The target is a gene transfer agent family protein from Sphingomonadaceae, and the binder is a nanobody.

Target sequence: MNPLRGEVPLVLGEGDAAIRLTLKLGINALCAAEQMTGKKSRAILDDMEDPRDGPSLDTIRVLVWAGLREHHPEYHLIQVGELIEEFRVPIFNRAILDGLASSFGTAEDRKSPNPRKAKPRKKTGTG

Starting design: QVQLVESGGGLVQAGGSLRLSCAASGFTVSSTMLYWYRQAPGKEREWVAAIMLLSGKKEYADSVKGRFTISRDNAKNTVYLQMNSLKPEDTAVYYCYVNYYANYWGQGTQVTVSA

The predicted pose of the binder on its target:
């Protein structure tokens, strides 16, 4: 697993019996997710970050499946669904967000990375 | 070791303003999605506002749009909720929340808006 290549761990369970997977949510994973769902990546990512209801189970399952394709192609949608049932949604949500952030960055990463060279940005709250 | 501590609640007249703070420790506020929820007496906890991690978008429940603003201060590792034009129906305990490998809630801070 190489974090510099956008790879993040997905560790399910504890100790020596844990299932240890590598998740990579780069362009190829997003393209696979688009083909599987018929949705554009923006719609998939908007659902992943739905502030009111959280992501749909289909979005979680598709993004885990897509992210496992490079290193774990034996995991298809049904197998991923079974993993989510067994190991609960929050672990998968965290891994998806870590994988997306590793591949594409966060909103904070896309702001001024060097404050000495950037214009002061306006506050977005009551600060 | 994740900890969230809300403060800034109190009693205010309708039309007034309050700013809530949520001091975070055990993680960096810039590394996860950040939420405010509230729970009025006898009601279920409801979502109020969020900052999205990847897009950076700020989202609000319809009942508070235009009146409330969520923000964060990365240097202070703190999340804020600026509440303006407060109404009696905004009376609730306000909680900050994160999902960081598990669900973490603050203890809550009481906001009471008198008519």
């Amino acid at each position: 697993m190489n974090p510099l290549r956008g790879e993040v761990p997905l560790v399910l369970g504890e100790g020596d019996a844990a299932i240890r997977l590598t998740l990579k949510l780069g362009i190829n994973a997003l393209c696979a997710a688009e083909q599987m769902t018929g949705k554009k990546s923006r719609a998939i990512l908007d659902d992943m970050e739905d502030p009111r209801d959280g992501p749909s189970l289909d979005t979680i399952r598709v993004l885990v499946w897509a992210g496992l394709r490079e290193h774990h192609p034996e995991y298809h949608l049904i197998q991923v669904g079974e993993l989510i049932e067994e190991f609960r949604v929050p672990i998968f949500n965290r891994a998806i967000l870590d994988g997306l952030a590793s591949s594409f960055g966060t909103a904070e990463d896309r702001k001024s990375p060097n404050p000495r060279k950037a214009k002061p940005r306006k506050k977005t709250g009551t600060g | 070791q994740v900890q969230l501590v809300e403060s800034g609640g109190g009693l205010v007249q309708a039309g007034g303003s309050l700013r809530l703070s949520c001091a975070a420790s055990g993680f960096t506020v810039s590394s996860t999605m950040l939420y405010w929820y509230r729970q009025a007496p006898g009601k279920e906890r409801e979502w109020v506002a969020a900052i999205m991690l990847l897009s950076g978008k700020k989202e609000y429940a319809d009942s508070v749009k235009g009146r409330f603003t969520i923000s964060r201060d990365n240097a202070k590792n703190t999340v804020y909720l600026q509440m303006n034009s407060l109404k009696p129906e905004d009376t609730a305990v306000y909680y900050c929340y994160v999902n960081y490998y598990a669900n973490y809630w603050g203890q809550g801070t009481q906001v009471t808006v008198s008519a």

All structures and binding outcomes here are computed predictions, not experimental measurements. Numbering runs sequentially along each chain.

The binder's CDR2 loop makes the most extensive contact. Its backbone at Leu53, Leu54 and Ser55 forms a hydrogen-bond network with target Glu49, Ala107 and Arg110, while the Leu54 side chain rests against target Leu100 and Ala101. Binder Trp47, Met52 and Glu59 gather around target Pro51, and framework Arg72 forms a salt bridge with target Glu108. In CDR1, Thr32 hydrogen-bonds to target Arg94. In CDR3, Asn99 touches target Pro90, and Tyr101 lies against target Arg94 and hydrogen-bonds to Asp98.

## Trial 1: M52N and G56Y

With M52N and G56Y in CDR2, the design ranks far worse than the start. Met52 lies against target Glu49 and Pro51, and Gly56 grazes Ala107, but the variant cannot be placed reliably. Lost nonpolar contact or added bulk at the glycine could each be responsible.

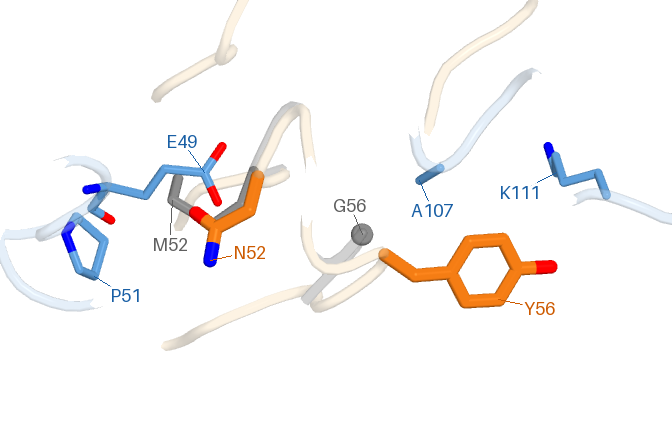
M52N and G56Y near target Glu49, Pro51, Ala107 and Lys111, with old side chains gray, new ones orange and target residues blue. Here and below, any dashes link polar atoms that lie close in one sampled model; a bond that most other predictions lack is treated as absent in the text.

## Trial 2: N99Q

Predicted affinity is far higher with N99Q in CDR3. Glutamine keeps the contact with target Pro90 and adds a hydrogen bond to Asn93, probably because its extra methylene brings the amide within reach. Although binder Tyr101 loses its bond to target Asp98, this design becomes the running best.

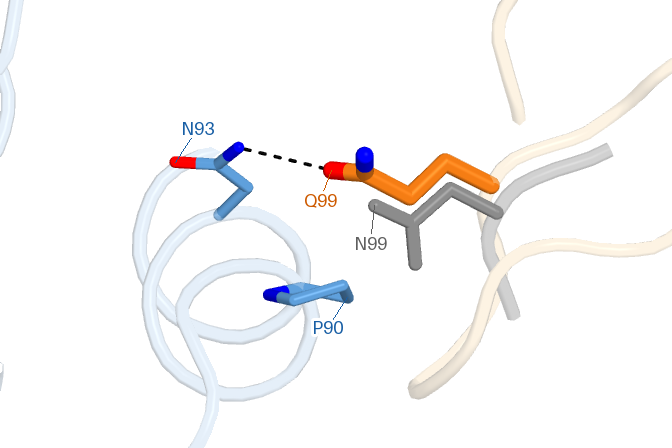
N99Q beside target Pro90 and Asn93.

## Trial 3: Y35W and A50I

Combining Y35W in CDR1 with A50I in CDR2 ranks far worse than the running best. Trp35 hydrogen-bonds to the backbone of target Pro51 in place of tyrosine's packing, and Ile50 presses on that proline where alanine only brushes it. Binder Trp47 loses its own hydrogen bond to Pro51, which suggests crowding.

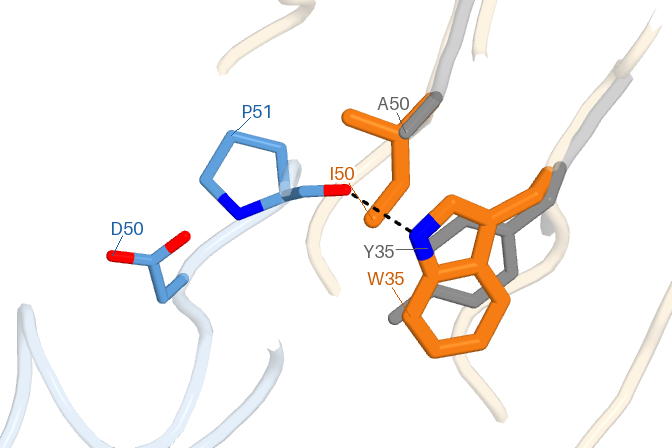
Y35W and A50I with target Asp50 and Pro51.

## Trial 4: L54Y

The CDR2 replacement L54Y gives far lower predicted affinity. The backbone hydrogen bonds survive, but the side chain exchanges packing against target Glu49 and Ala101 for Gly105, while keeping Leu100. The ring seems to fit this helical surface less well than leucine, even though binder Leu53 gains contact with target Leu97.

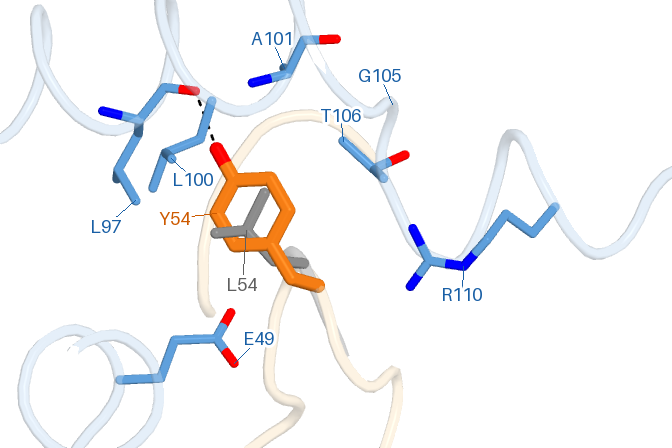
L54Y among target Glu49, Leu97, Leu100, Ala101, Gly105, Thr106 and Arg110.

## Trial 5: K57V and Y101F

Together, K57V in CDR2 and Y101F in CDR3 rank far worse. In the running best, Lys57 has no lasting target contact and Tyr101 leans on target Arg94. The variant's binding arrangement is too uncertain to show which replacement matters.

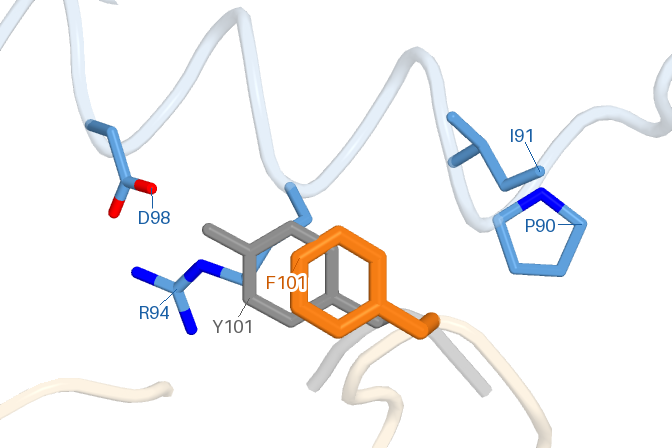
Y101F with target Pro90, Ile91, Arg94 and Asp98.

## Trial 6: T28A

T28A in CDR1 leaves predicted affinity about the same. Neither threonine nor alanine engages the target consistently, and the replacement is not carried forward.

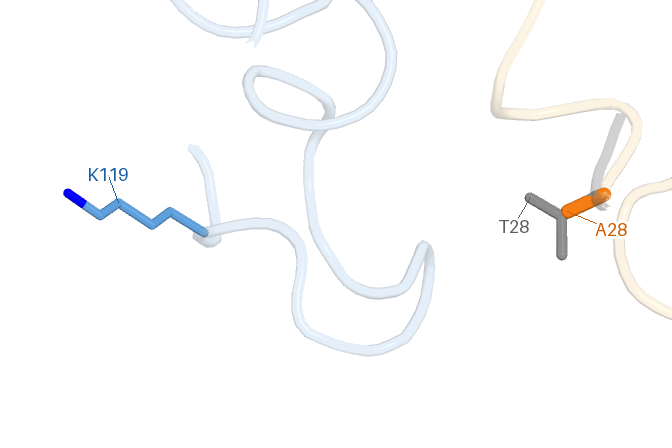
T28A with target Lys119.

## Trial 7: Y100R

With Y100R in CDR3, the design ranks far worse. Both side chains lie against target Arg94, but arginine brings its positive charge close to the target's, so repulsion is a likely contributor.

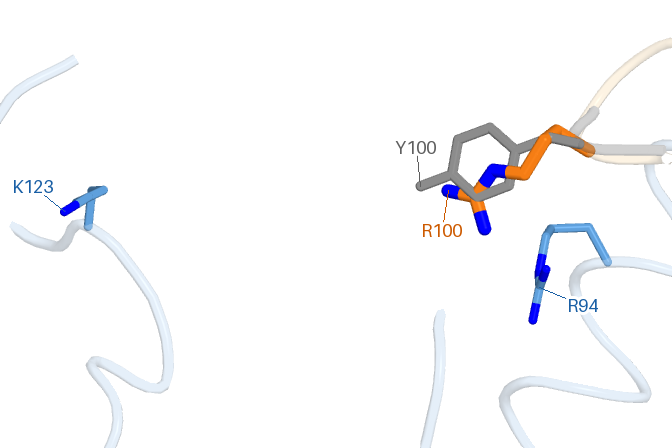
Y100R with target Arg94 and Lys123.

## Trial 8: M52Y

Predicted affinity is far lower for M52Y in CDR2. Tyrosine still touches target Glu49 and Pro51, but the neighbors' contacts with that proline change: binder Trp47 loses its hydrogen bond and Glu59 its packing, while Tyr37 gains a hydrogen bond. The rigid ring may be too bulky for this cluster.

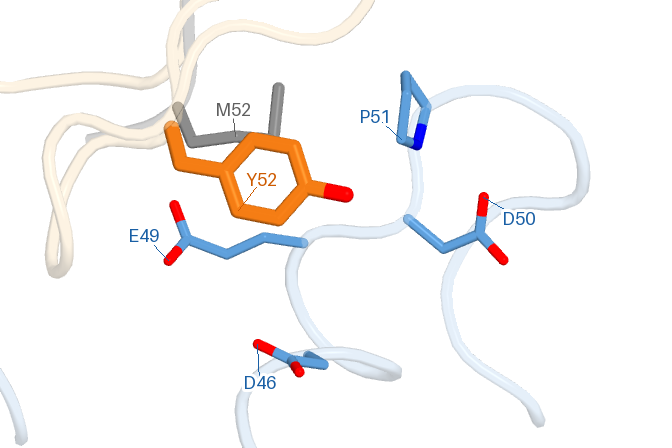
M52Y near target Asp46, Glu49, Asp50 and Pro51.

## Trial 9: Y101W

Y101W in CDR3 ranks worse than the running best. Tryptophan rests on target Arg94 as tyrosine does, and a close approach of like charges between binder Arg72 and target Lys111 disappears. These contacts do not explain the decline.

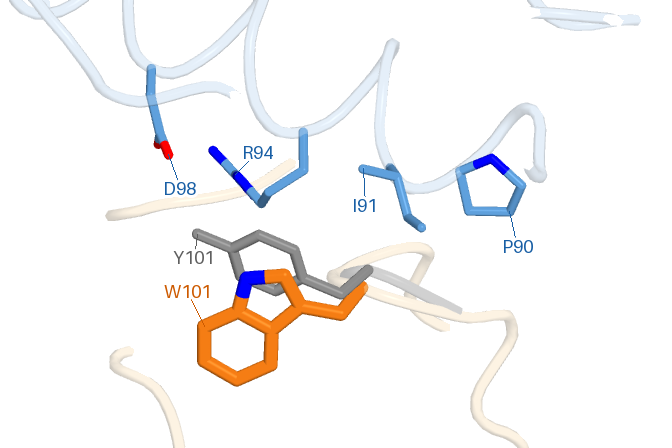
Y101W alongside target Pro90, Ile91, Arg94 and Asp98.

## Trial 10: Q99H and Y101D

The CDR3 pair Q99H and Y101D has far lower predicted affinity. His99 retains the contact with target Pro90 and the hydrogen bond to Asn93. Asp101 gives up tyrosine's packing against target Arg94 and makes a backbone hydrogen bond to Arg88, while binder Trp47 loses its bond to target Pro51. Losing the aromatic contact is a plausible cost, but the replacements' effects cannot be separated.

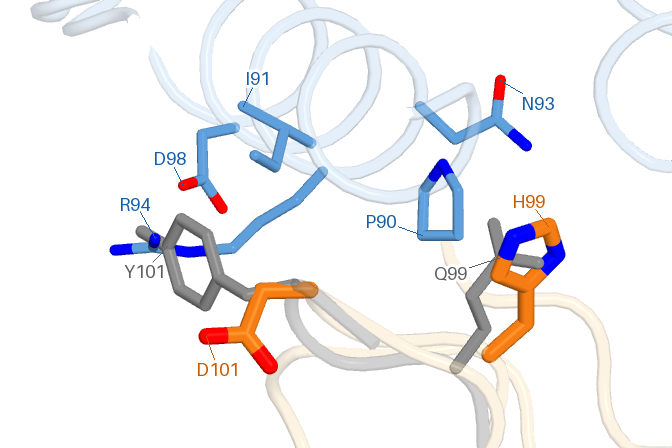
Q99H and Y101D with target Pro90, Ile91, Asn93, Arg94 and Asp98.

## Trial 11: M52L and N103D

With M52L in CDR2 and N103D in CDR3, the design ranks better. Leu52 keeps methionine's contacts with target Glu49 and Pro51, and position 103 only skims target Pro90 before and after. Binder Arg72 is no longer close to target Lys111, but that also happens in poorer designs, so the contacts leave the gain unexplained. Both replacements join N99Q in the running best.

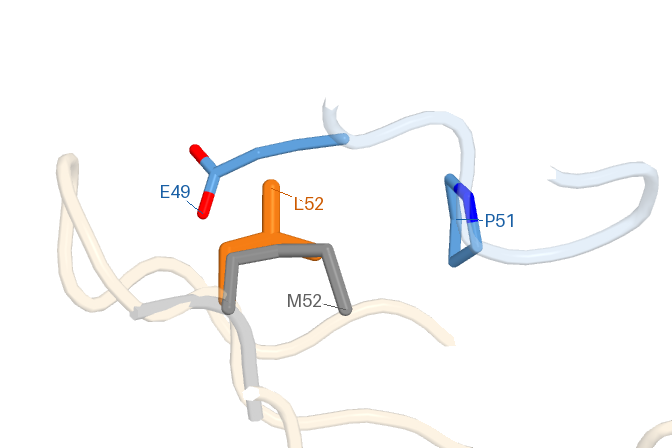
M52L beside target Glu49 and Pro51.

## Trial 12: M33N

Predicted affinity is higher with M33N in CDR1. Methionine sits against target Glu49, whereas asparagine only grazes Glu49 and Leu97. Nearby, binder Leu54 gains contact with target Leu97, and Ser55 recovers the backbone hydrogen bond to Glu49 seen in the starting design. The shorter side chain may let CDR2 settle more closely. M33N is added to the running best.

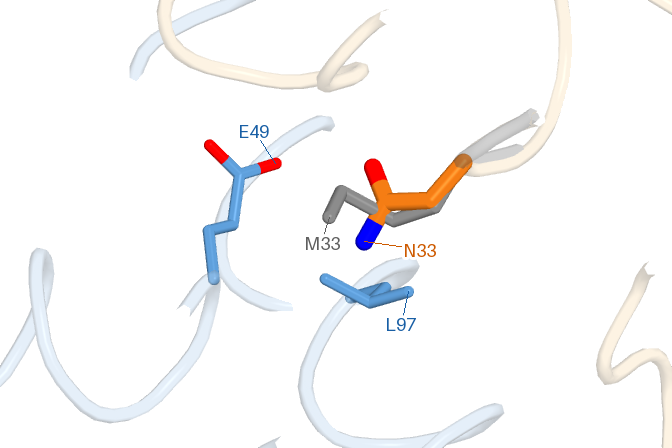
M33N near target Glu49 and Leu97.

## Trial 13: Q99Y

Q99Y in CDR3 ranks far worse. Tyrosine loses both the contact with target Pro90 and the hydrogen bond to Asn93, and merely brushes Arg94. Binder Arg72 also comes close to target Lys111 again. The large ring apparently cannot sit where glutamine does.

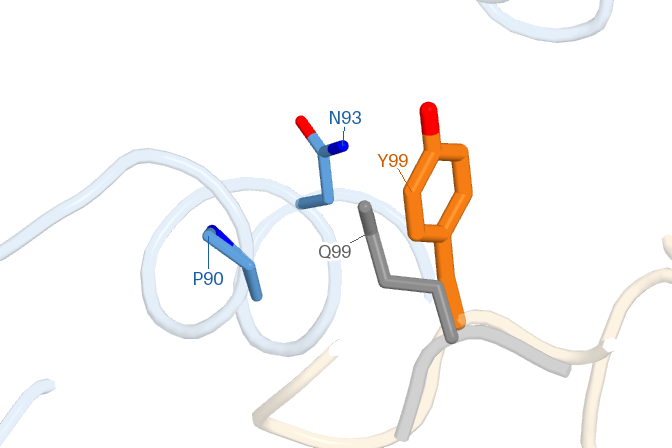
Q99Y with target Pro90 and Asn93.

## Trial 14: L53V

With L53V in CDR2, the ranking is essentially unchanged. Valine preserves the backbone hydrogen bonds to target Glu49 and Ala107 and the contact with Thr106. A position that works largely through its main chain can plausibly accept a smaller aliphatic group. The running best keeps leucine.

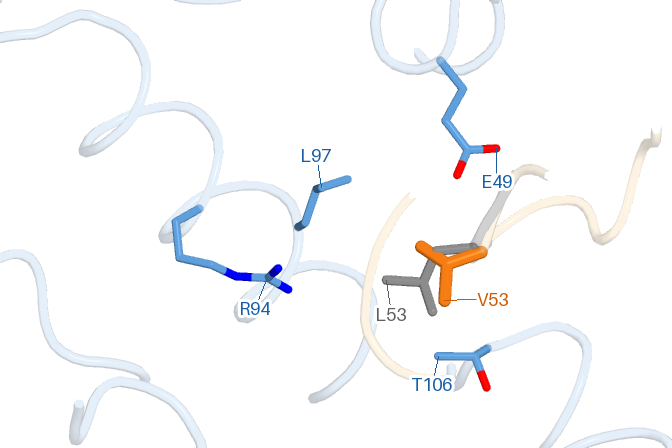
L53V among target Glu49, Arg94, Leu97 and Thr106.

## Trial 15: Q99N

Q99N restores the starting CDR3 residue, and predicted affinity is far lower. Asparagine still touches target Pro90 but loses the hydrogen bond to Asn93, and binder Leu52 loses contact with target Pro51. This mirrors trial 2 and supports the inference that glutamine's reach matters.

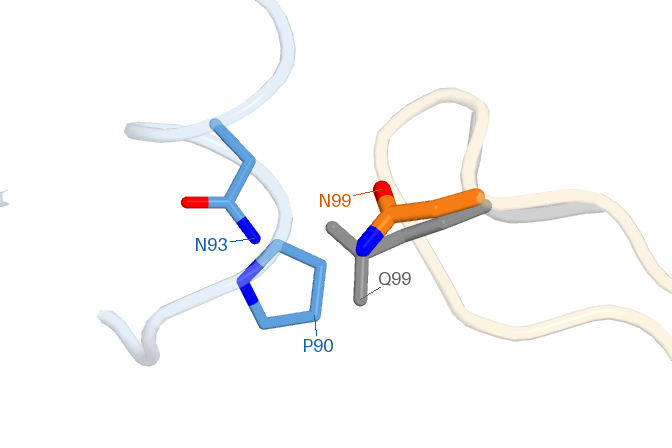
Q99N near target Pro90 and Asn93.

## Trial 16: S31V

S31V in CDR1 ranks about level with the running best. The hydrogen bond to target Arg94 comes from the binder's backbone, so valine makes it just as serine does. Serine stays.

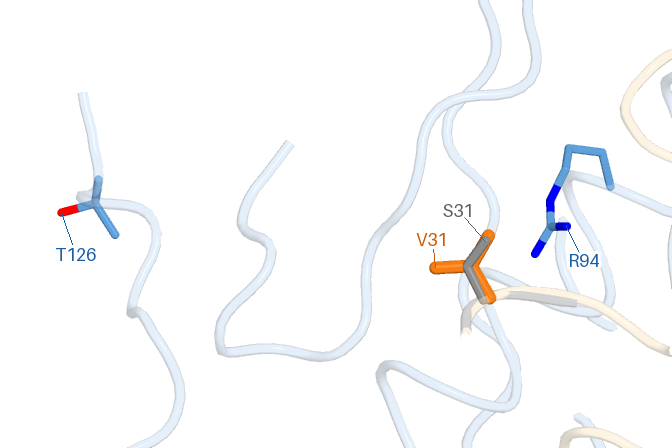
S31V with target Arg94 and Thr126.

## Trial 17: Y100Q

The CDR3 replacement Y100Q gives far lower predicted affinity. Glutamine still lies against target Arg94, so no lost contact explains the result. Since neutral glutamine fares poorly as well as arginine, charge is unlikely to be the whole story; tyrosine's flat ring may simply be a better partner for the target's arginine.

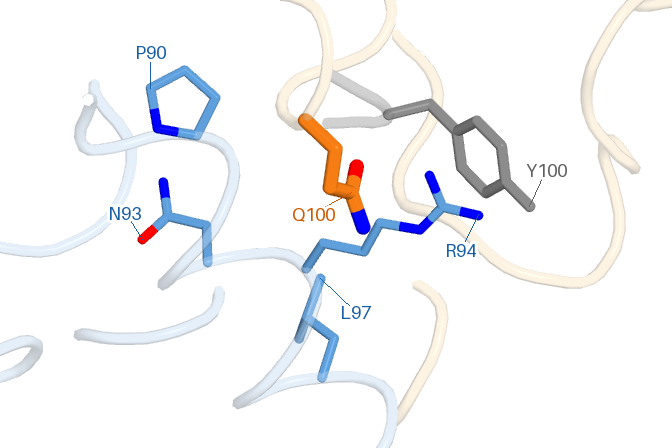
Y100Q with target Pro90, Asn93, Arg94 and Leu97.

## The final design

The best design overall comes from trial 12 and carries M33N, M52L, N99Q and N103D. It ranks far better than the start, and its interface is predicted with confidence.

Final sequence: QVQLVESGGGLVQAGGSLRLSCAASGFTVSSTNLYWYRQAPGKEREWVAAILLLSGKKEYADSVKGRFTISRDNAKNTVYLQMNSLKPEDTAVYYCYVQYYADYWGQGTQVTVSA

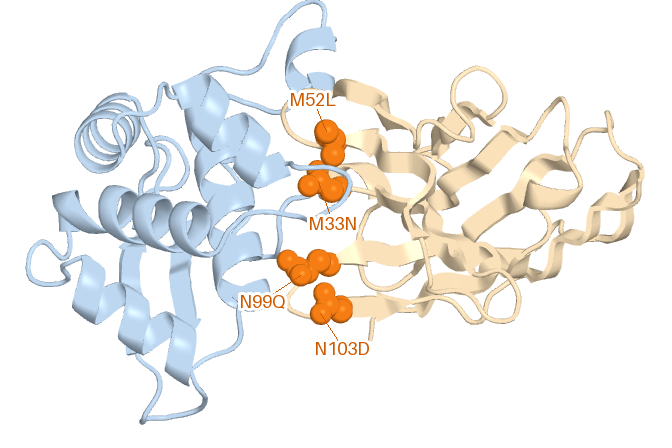
The whole final complex, with the target pale blue, the binder pale orange and the side chains that differ from the start as orange spheres.

## What this target wants

Along the target helix bearing Pro90, Asn93 and Arg94, the predictions favor glutamine at binder position 99, where asparagine appears too short and tyrosine too large. They favor tyrosines at binder positions 100 and 101 against target Arg94, which also hydrogen-bonds to binder Ser31 and Thr32. Arginine and glutamine at 100 are strongly disfavored, and tryptophan at 101 less so.

In CDR2, the predictions favor a backbone held against target Glu49, Ala107 and Arg110, with moderately sized nonpolar side chains. Binder Leu54 suits the patch formed by target Leu97, Leu100 and Ala101. Leucine also suits binder position 52, though its gain is seen only together with Asp103. Asparagine is preferred to methionine at binder position 33, possibly because it leaves this loop room. Tyrosine at 52 or 54 is disfavored, as is enlarging 35 and 50 together where binder Trp47 meets target Pro51.

The salt bridge from binder Arg72 to target Glu108 remains in the final design but is not tested by replacement. Binder positions 28, 31 and 53, which make no lasting contact or act largely through backbone, accept the modest changes tried with no clear shift in predicted affinity.